A minibinder against NADH:ubiquinone oxidoreductase subunit C

A helical binder of 63 residues lies across the strands of NADH:ubiquinone oxidoreductase subunit C from Bacillota. All structures and outcomes described here are computed, and none has been measured in the laboratory.

Target sequence: MNSTDLTEFLAQHFSEAVTDVSAPRERRVFGTVTAEKLVDVVAALREWGMAEIGTITGLDSGSHFELIYHMYNNEGLLLNLKVFIPREEPRIPTVSHIYPGVFLYERELMDMFGIVVDGTPPGRRYPLPDDWPEGNYPLRKDWKGFPEEGVKQDG

Starting binder: MISYEDIKELVHKLLEKYSIEELHDIVDELIDKIIKGDPKYQDDEFRKQIFNMGDYLDSLEEQ

Predicted starting complex, target first:
Amino acid sequence: MNSTDLTEFLAQHFSEAVTDVSAPRERRVFGTVTAEKLVDVVAALREWGMAEIGTITGLDSGSHFELIYHMYNNEGLLLNLKVFIPREEPRIPTVSHIYPGVFLYERELMDMFGIVVDGTPPGRRYPLPDDWPEGNYPLRKDWKGFPEEGVKQDG
Amino acid sequence: MISYEDIKELVHKLLEKYSIEELHDIVDELIDKIIKGDPKYQDDEFRKQIFNMGDYLDSLEEQ
Repeated sequence: MNSTDLTEFLAQHFSEAVTDVSAPRERRVFGTVTAEKLVDVVAALREWGMAEIGTITGLDSGSHFELIYHMYNNEGLLLNLKVFIPREEPRIPTVSHIYPGVFLYERELMDMFGIVVDGTPPGRRYPLPDDWPEGNYPLRKDWKGFPEEGVKQDG
Repeated sequence: MISYEDIKELVHKLLEKYSIEELHDIVDELIDKIIKGDPKYQDDEFRKQIFNMGDYLDSLEEQ
């Protein structure tokens, strides 16, 4: 299965749910899905032949969060499936019932960005230590660290 | 743990020595090795770096 097969599959089955579909390189495909449609699209992609989610990336654009689900088959085809969510209510459903291996990646989103992942199994926080102060999300652009100790004295 | 911002910094350092097309080719080769299960390339942090280098390189070409 190649990038053309994947883009045709998405167009045939998810033309309204998955937008901005492109294949800028032979084995690299991009698409954007809403948080509301994520579970349905991910489930269909697994059944179609996407063997794994290799990792999940979060990034803070300043105005919103962008999530990237890096999915691939066993033949070298990579899909970067993107979700844009607002900063004020950052929420995404779990896909761990479809790909159990994402459990720790989803916890990383919660710890590092304060994104709520709905339906994730209970467990310890990860990767931050248990005593990490609440409301401190180290990968947000507006995080200033813990209270500043001082000001530079050169000025 | 490496952030997306750290990956942007790495890409810009590499662009001092390589063209964007050379980096794309390197990233594509490494993605292929990861996906095909080469045991040398299965470290979780390494995979995150490589997948996100590809994503960031593509975003630079949209500018």

The binder's third helix runs over the target's strands, where binder F51, N52, D55 and D58 make contact. Its second helix presents acidic side chains to target R25, R27 and R28, while its N-terminus reaches target L59, M112, P127 and L139. Each mutant is made from the current lead, initially this design, and compared with it.

The mutation E21->D shortens a second-helix side chain that forms a salt bridge with target R25. Predicted binding is about the same, and the lead is unchanged. The aspartate finds no steady partner, which suggests that this bridge contributes little.

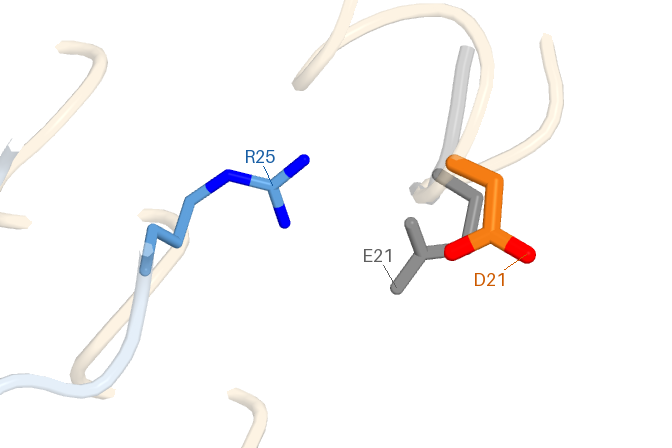
E21->D near target R25, with the old side chain in gray, the new one in orange and target residues in blue. Each close-up shows one of several predicted models, with close polar atoms joined by dashes; the discussion ignores those that don't recur across predictions.

The next mutant combines D25->W, F51->S and D58->Y. Binder D25 pairs with target R25, F51 packs against target G54, H70, Y72 and L78, and D58 pairs with target R28 while touching F30. This is a far poorer predicted binder and is set aside. It cannot be placed reliably on the target. Losing a large nonpolar contact along with the salt bridges could explain that, but the mutations cannot be judged separately.

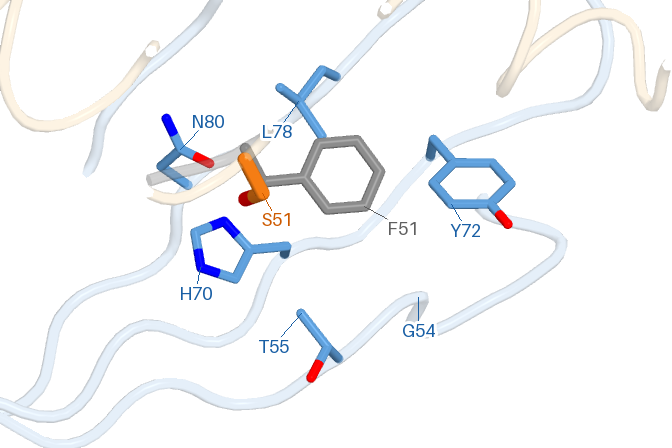
F51->S laid onto the earlier design's pose, with target G54, T55, H70, Y72, L78 and N80.

G54->N adds a side chain in the binder's third helix, where the glycine backbone hydrogen-bonds to target R28. The mutant is expected to be a much stronger binder and becomes the current lead. The asparagine only brushes target R25, R28, L78 and N80, but its surroundings rearrange. Binder D55 gains a hydrogen bond to target N80, D58 pairs with target R25 as E21 and D25 let go of it, and N52 loses its bond to target H70. Replacing a flexible glycine may steady the helix or adjust how it sits, since the new side chain's own contacts hardly explain so large a gain.

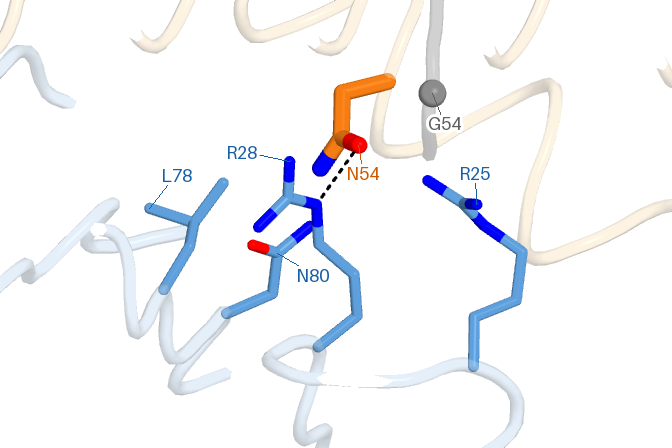
G54->N with target R25, R28, L78 and N80.

Binder F51 now rests against target G54, T55, H70, Y72 and L78, and F51->Q exchanges its ring for a polar amide. Much weaker binding is predicted, so the lead stands. No dependable pose emerges. Glutamine is probably a poor substitute for a broad nonpolar face on this patch.

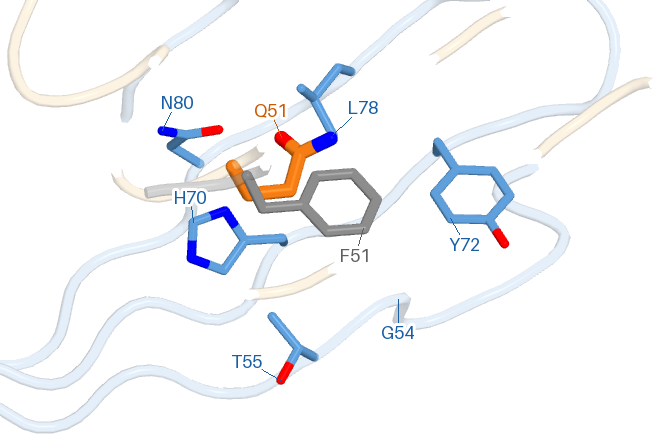
F51->Q laid onto the earlier design's pose, with target G54, T55, H70, Y72, L78 and N80.

Next door, binder N52 touches and hydrogen-bonds to target T57. With N52->Y, the design is a poorer predicted binder, and the asparagine stays. Tyrosine still contacts T57 and bonds to the backbone of target G58. However, binder F51 leaves target G54, and binder D55 trades its links to target N80 and K82 for a bond to T57. The larger ring seems to make its contacts at its neighbors' expense.

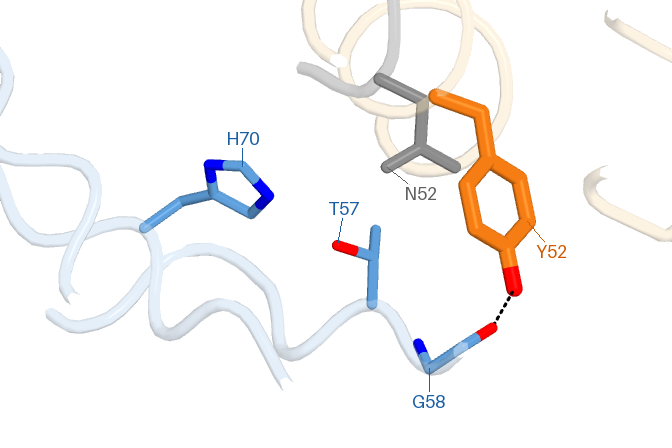
N52->Y with target T57, G58 and H70.

D55->F replaces a third-helix aspartate that touches target I68, hydrogen-bonds to N80 and forms a salt bridge with K82. This mutant is expected to be a stronger binder and takes over as the current lead. The ring packs against target F30, I68, H70, N80 and K82, and binder E62 gains a hydrogen bond to target S22. Despite its polar residues, the site apparently rewards nonpolar packing more than charge pairing. Removing an acid from the vicinity of target E66 may also help.

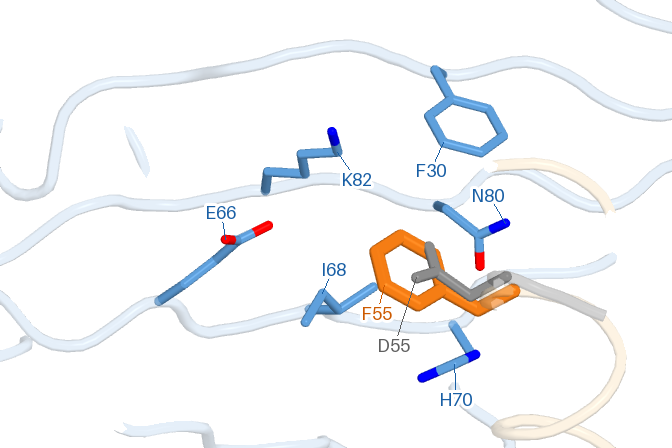
D55->F with target F30, E66, I68, H70, N80 and K82.

In the second helix, binder I35 lies against target Y72, N74 and G76, and I35->V trims it by one carbon. The result is neither a better nor a poorer predicted binder, and isoleucine is kept. Valine reaches the same residues, so the extra carbon appears dispensable.

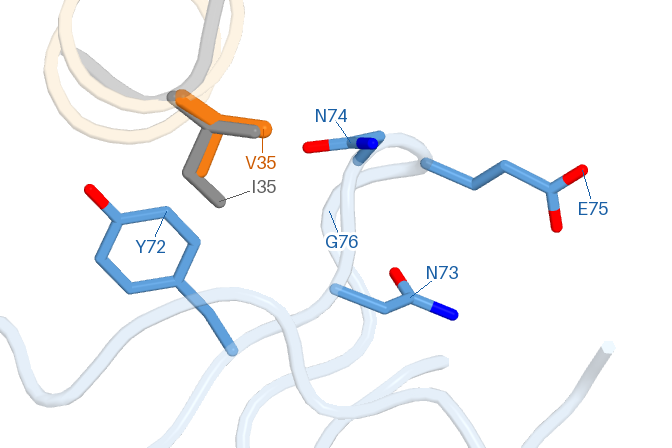
I35->V with target Y72, N73, N74, E75 and G76.

F51->I puts a branched aliphatic side chain in place of the ring that spans target G54, T55, H70, Y72 and L78. A weaker binder is expected, and the mutation is dropped. Isoleucine holds on to target G54, T55 and H70 but no longer reaches Y72 or L78. Taken with the glutamine result, this suggests that the position needs both nonpolar character and the reach of a ring.

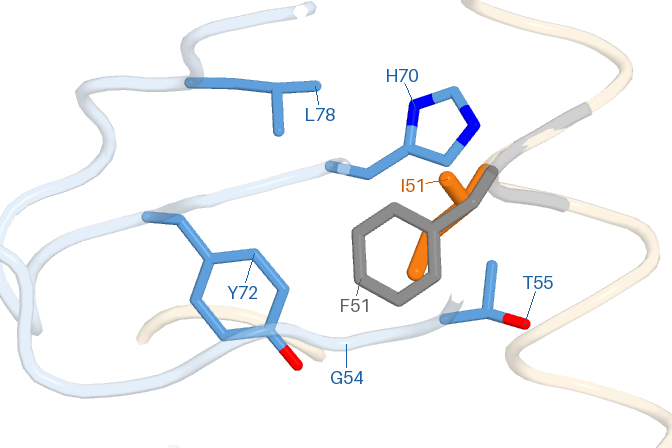
F51->I with target G54, T55, H70, Y72 and L78.

F55->W enlarges the binder ring that sits among target F30, I68, H70, N80 and K82. The mutant is a poorer predicted binder, leaving the lead as it is. Tryptophan picks up target L59 but loses H70 and K82. The bigger ring probably has to sit differently, and so fits the site less closely.

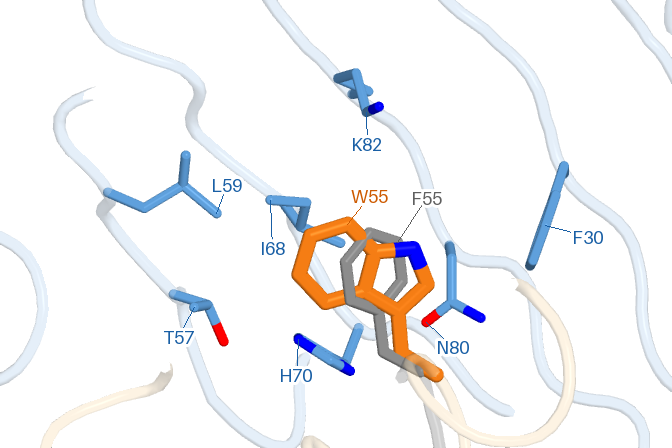
F55->W with target F30, T57, L59, I68, H70, N80 and K82.

D28->W, N52->H and F55->Y are made together. In the lead, binder D28 forms salt bridges with target R25 and R28, N52 bonds to target T57, and F55 occupies the site around target I68. The combination is expected to be a much weaker binder and is not adopted. Tryptophan lies against target R27 and R28, with a backbone hydrogen bond to the latter, and histidine keeps the bond to T57. Tyrosine bonds to target E66 but loses H70. The missing salt bridges or the altered ring packing could be responsible, though no single mutation can be blamed.

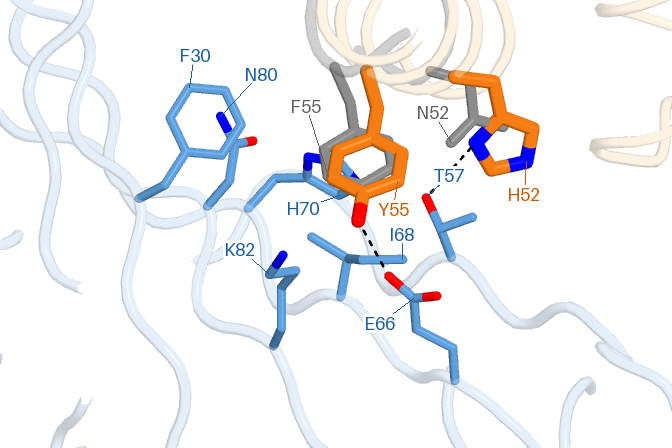
F55->Y and N52->H with target F30, T57, E66, I68, H70, N80 and K82.

I35->K introduces a charge where the binder's isoleucine meets target Y72, N74 and G76. Predicted binding falls sharply, and the lead remains. Lysine touches only Y72. Elsewhere, binder D32 loses its salt bridge to target R27, and binder E45 comes close to the like-charged target E108. Since valine is tolerated, this spot seems to suit a compact nonpolar group better than a long, charged one.

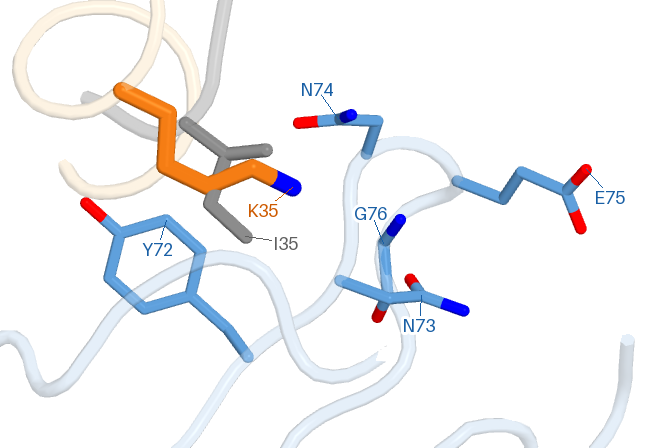
I35->K with target Y72, N73, N74, E75 and G76.

Binder H24, in the second helix, packs against and hydrogen-bonds to target R25. The mutation H24->E gives a far poorer predicted binder and is discarded. Glutamate does form a salt bridge with R25, while binder F55 loses contact with target H70. These changes do not readily explain the size of the loss. One possibility is that another acid is unwelcome on a helix already carrying E21, D25 and D28.

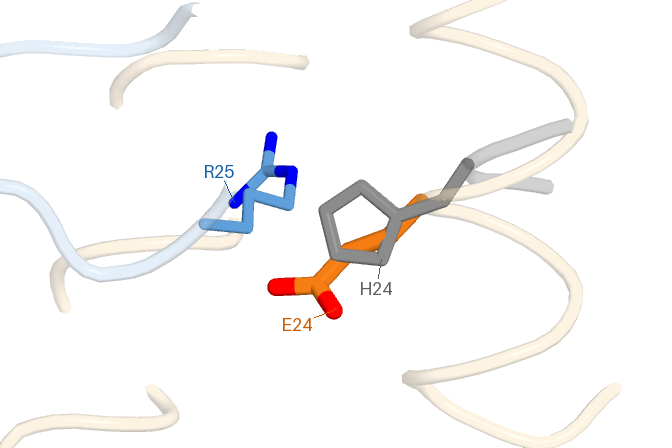
H24->E with target R25.

F55->N places a small amide where the binder's ring contacts target F30, I68, H70, N80 and K82. This mutant is expected to be a much weaker binder, so phenylalanine stays. Asparagine touches I68 and bonds to N80 but leaves the rest of the site uncovered. Hydrogen bonds from binder N54 to target R28 and from binder E62 to target S22 also disappear. As with aspartate, polar bonding apparently cannot make up for the ring's packing.

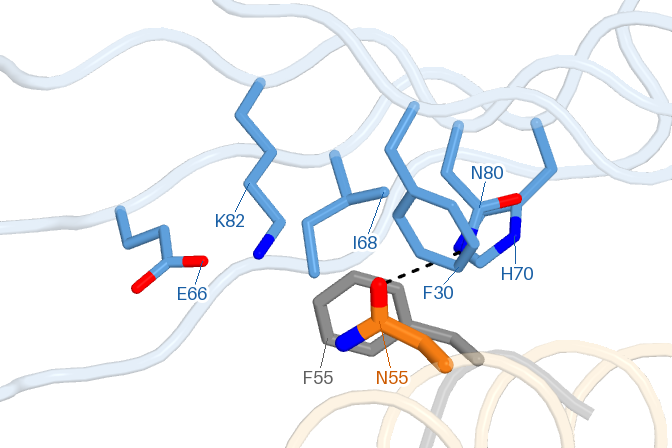
F55->N with target F30, E66, I68, H70, N80 and K82.

Another mutant joins D32->I, R47->Y and F51->I. Binder D32 pairs with target R27, R47 grazes target G54 and Y72, and F51 covers the patch from target G54 to L78. It is a far poorer predicted binder and is not carried forward. I32 only skims target E75 and G76, Y47 bonds to target Y105 and the backbone of target G54, and I51 again misses Y72 and L78. F51->I alone carries a smaller predicted penalty, so the other mutations probably add to it, in unknown shares.

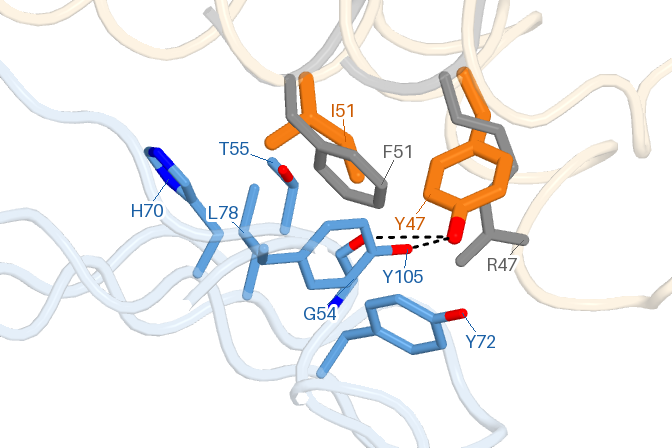
F51->I and R47->Y with target G54, T55, H70, Y72, L78 and Y105.

In the first helix, Y4->L replaces a tyrosine that lies on target T57 and L59. Binding is expected to be essentially unchanged, and the lead keeps its tyrosine. Leucine preserves both contacts, although binder M1 and S3 slip away from target P127 and L139. An aromatic ring appears unnecessary here.

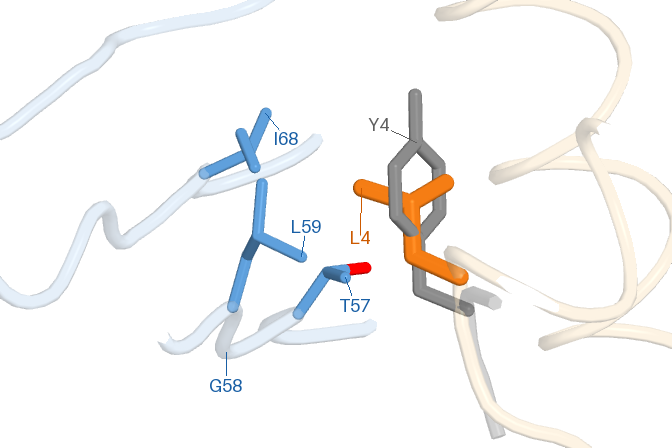
Y4->L with target T57, G58, L59 and I68.

H24->Q, I31->F and E62->Q arrive together. Binder H24 bonds to target R25, I31 makes only glancing contact with target R28, and E62, in the third helix, bonds to target S22. The mutant is a better predicted binder and becomes the current lead. Q24 still lies against R25, and F31 packs on target R28, Y72, G76 and L78. Q62 keeps the bond to S22 and adds contact with target P24 and F30. Binder I35 meanwhile loses target N74 and G76. Broader packing plausibly explains the gain, but it belongs to the set as a whole.

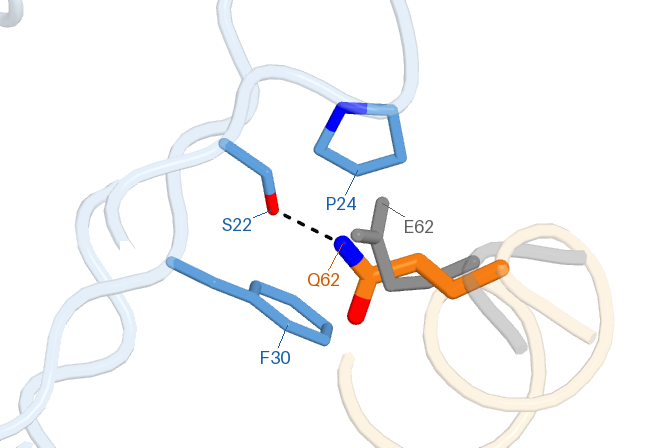
E62->Q with target S22, P24 and F30.

This design is the best overall. It carries H24->Q, I31->F, G54->N, D55->F and E62->Q, and is expected to be a much stronger binder than the starting design, with a confidently modelled interface.

Final binder: MISYEDIKELVHKLLEKYSIEELQDIVDELFDKIIKGDPKYQDDEFRKQIFNMNFYLDSLEQQ

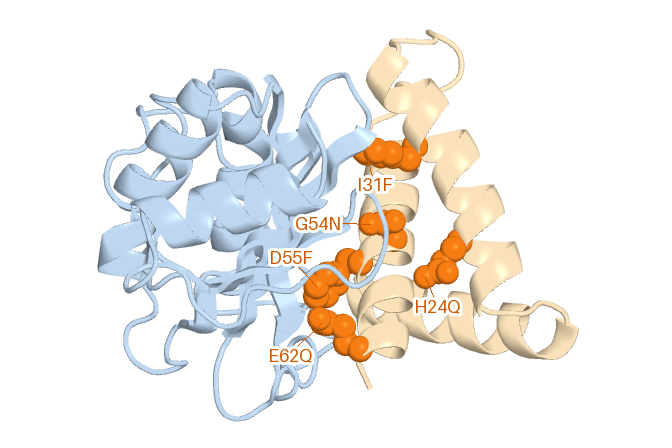
The final complex, with the target in pale blue, the binder in pale orange and side chains that differ from the start as orange spheres.

Against this target, the predictions favor a third helix that lays phenylalanines on the strands. Binder F51 covers target G54, T55, H70, Y72 and L78, and binder F55 covers target F30, I68, H70, N80 and K82. Between them, binder position 54 does much better with asparagine than glycine, and position 52 prefers asparagine to tyrosine. Nearby, isoleucine or valine suits binder position 35, and tyrosine or leucine suits position 4. Binder Q24, F31 and Q62 are favored as a group. Binder D28 and D58 supply salt bridges to the target's arginines, though neither is tested alone.

The predictions disfavor small polar side chains or tryptophan at binder position 55, glutamine or isoleucine at 51, lysine at 35 and glutamate at 24. They favor close-fitting nonpolar cover of the strands, and a new hydrogen bond or salt bridge is not by itself a sign of a better design.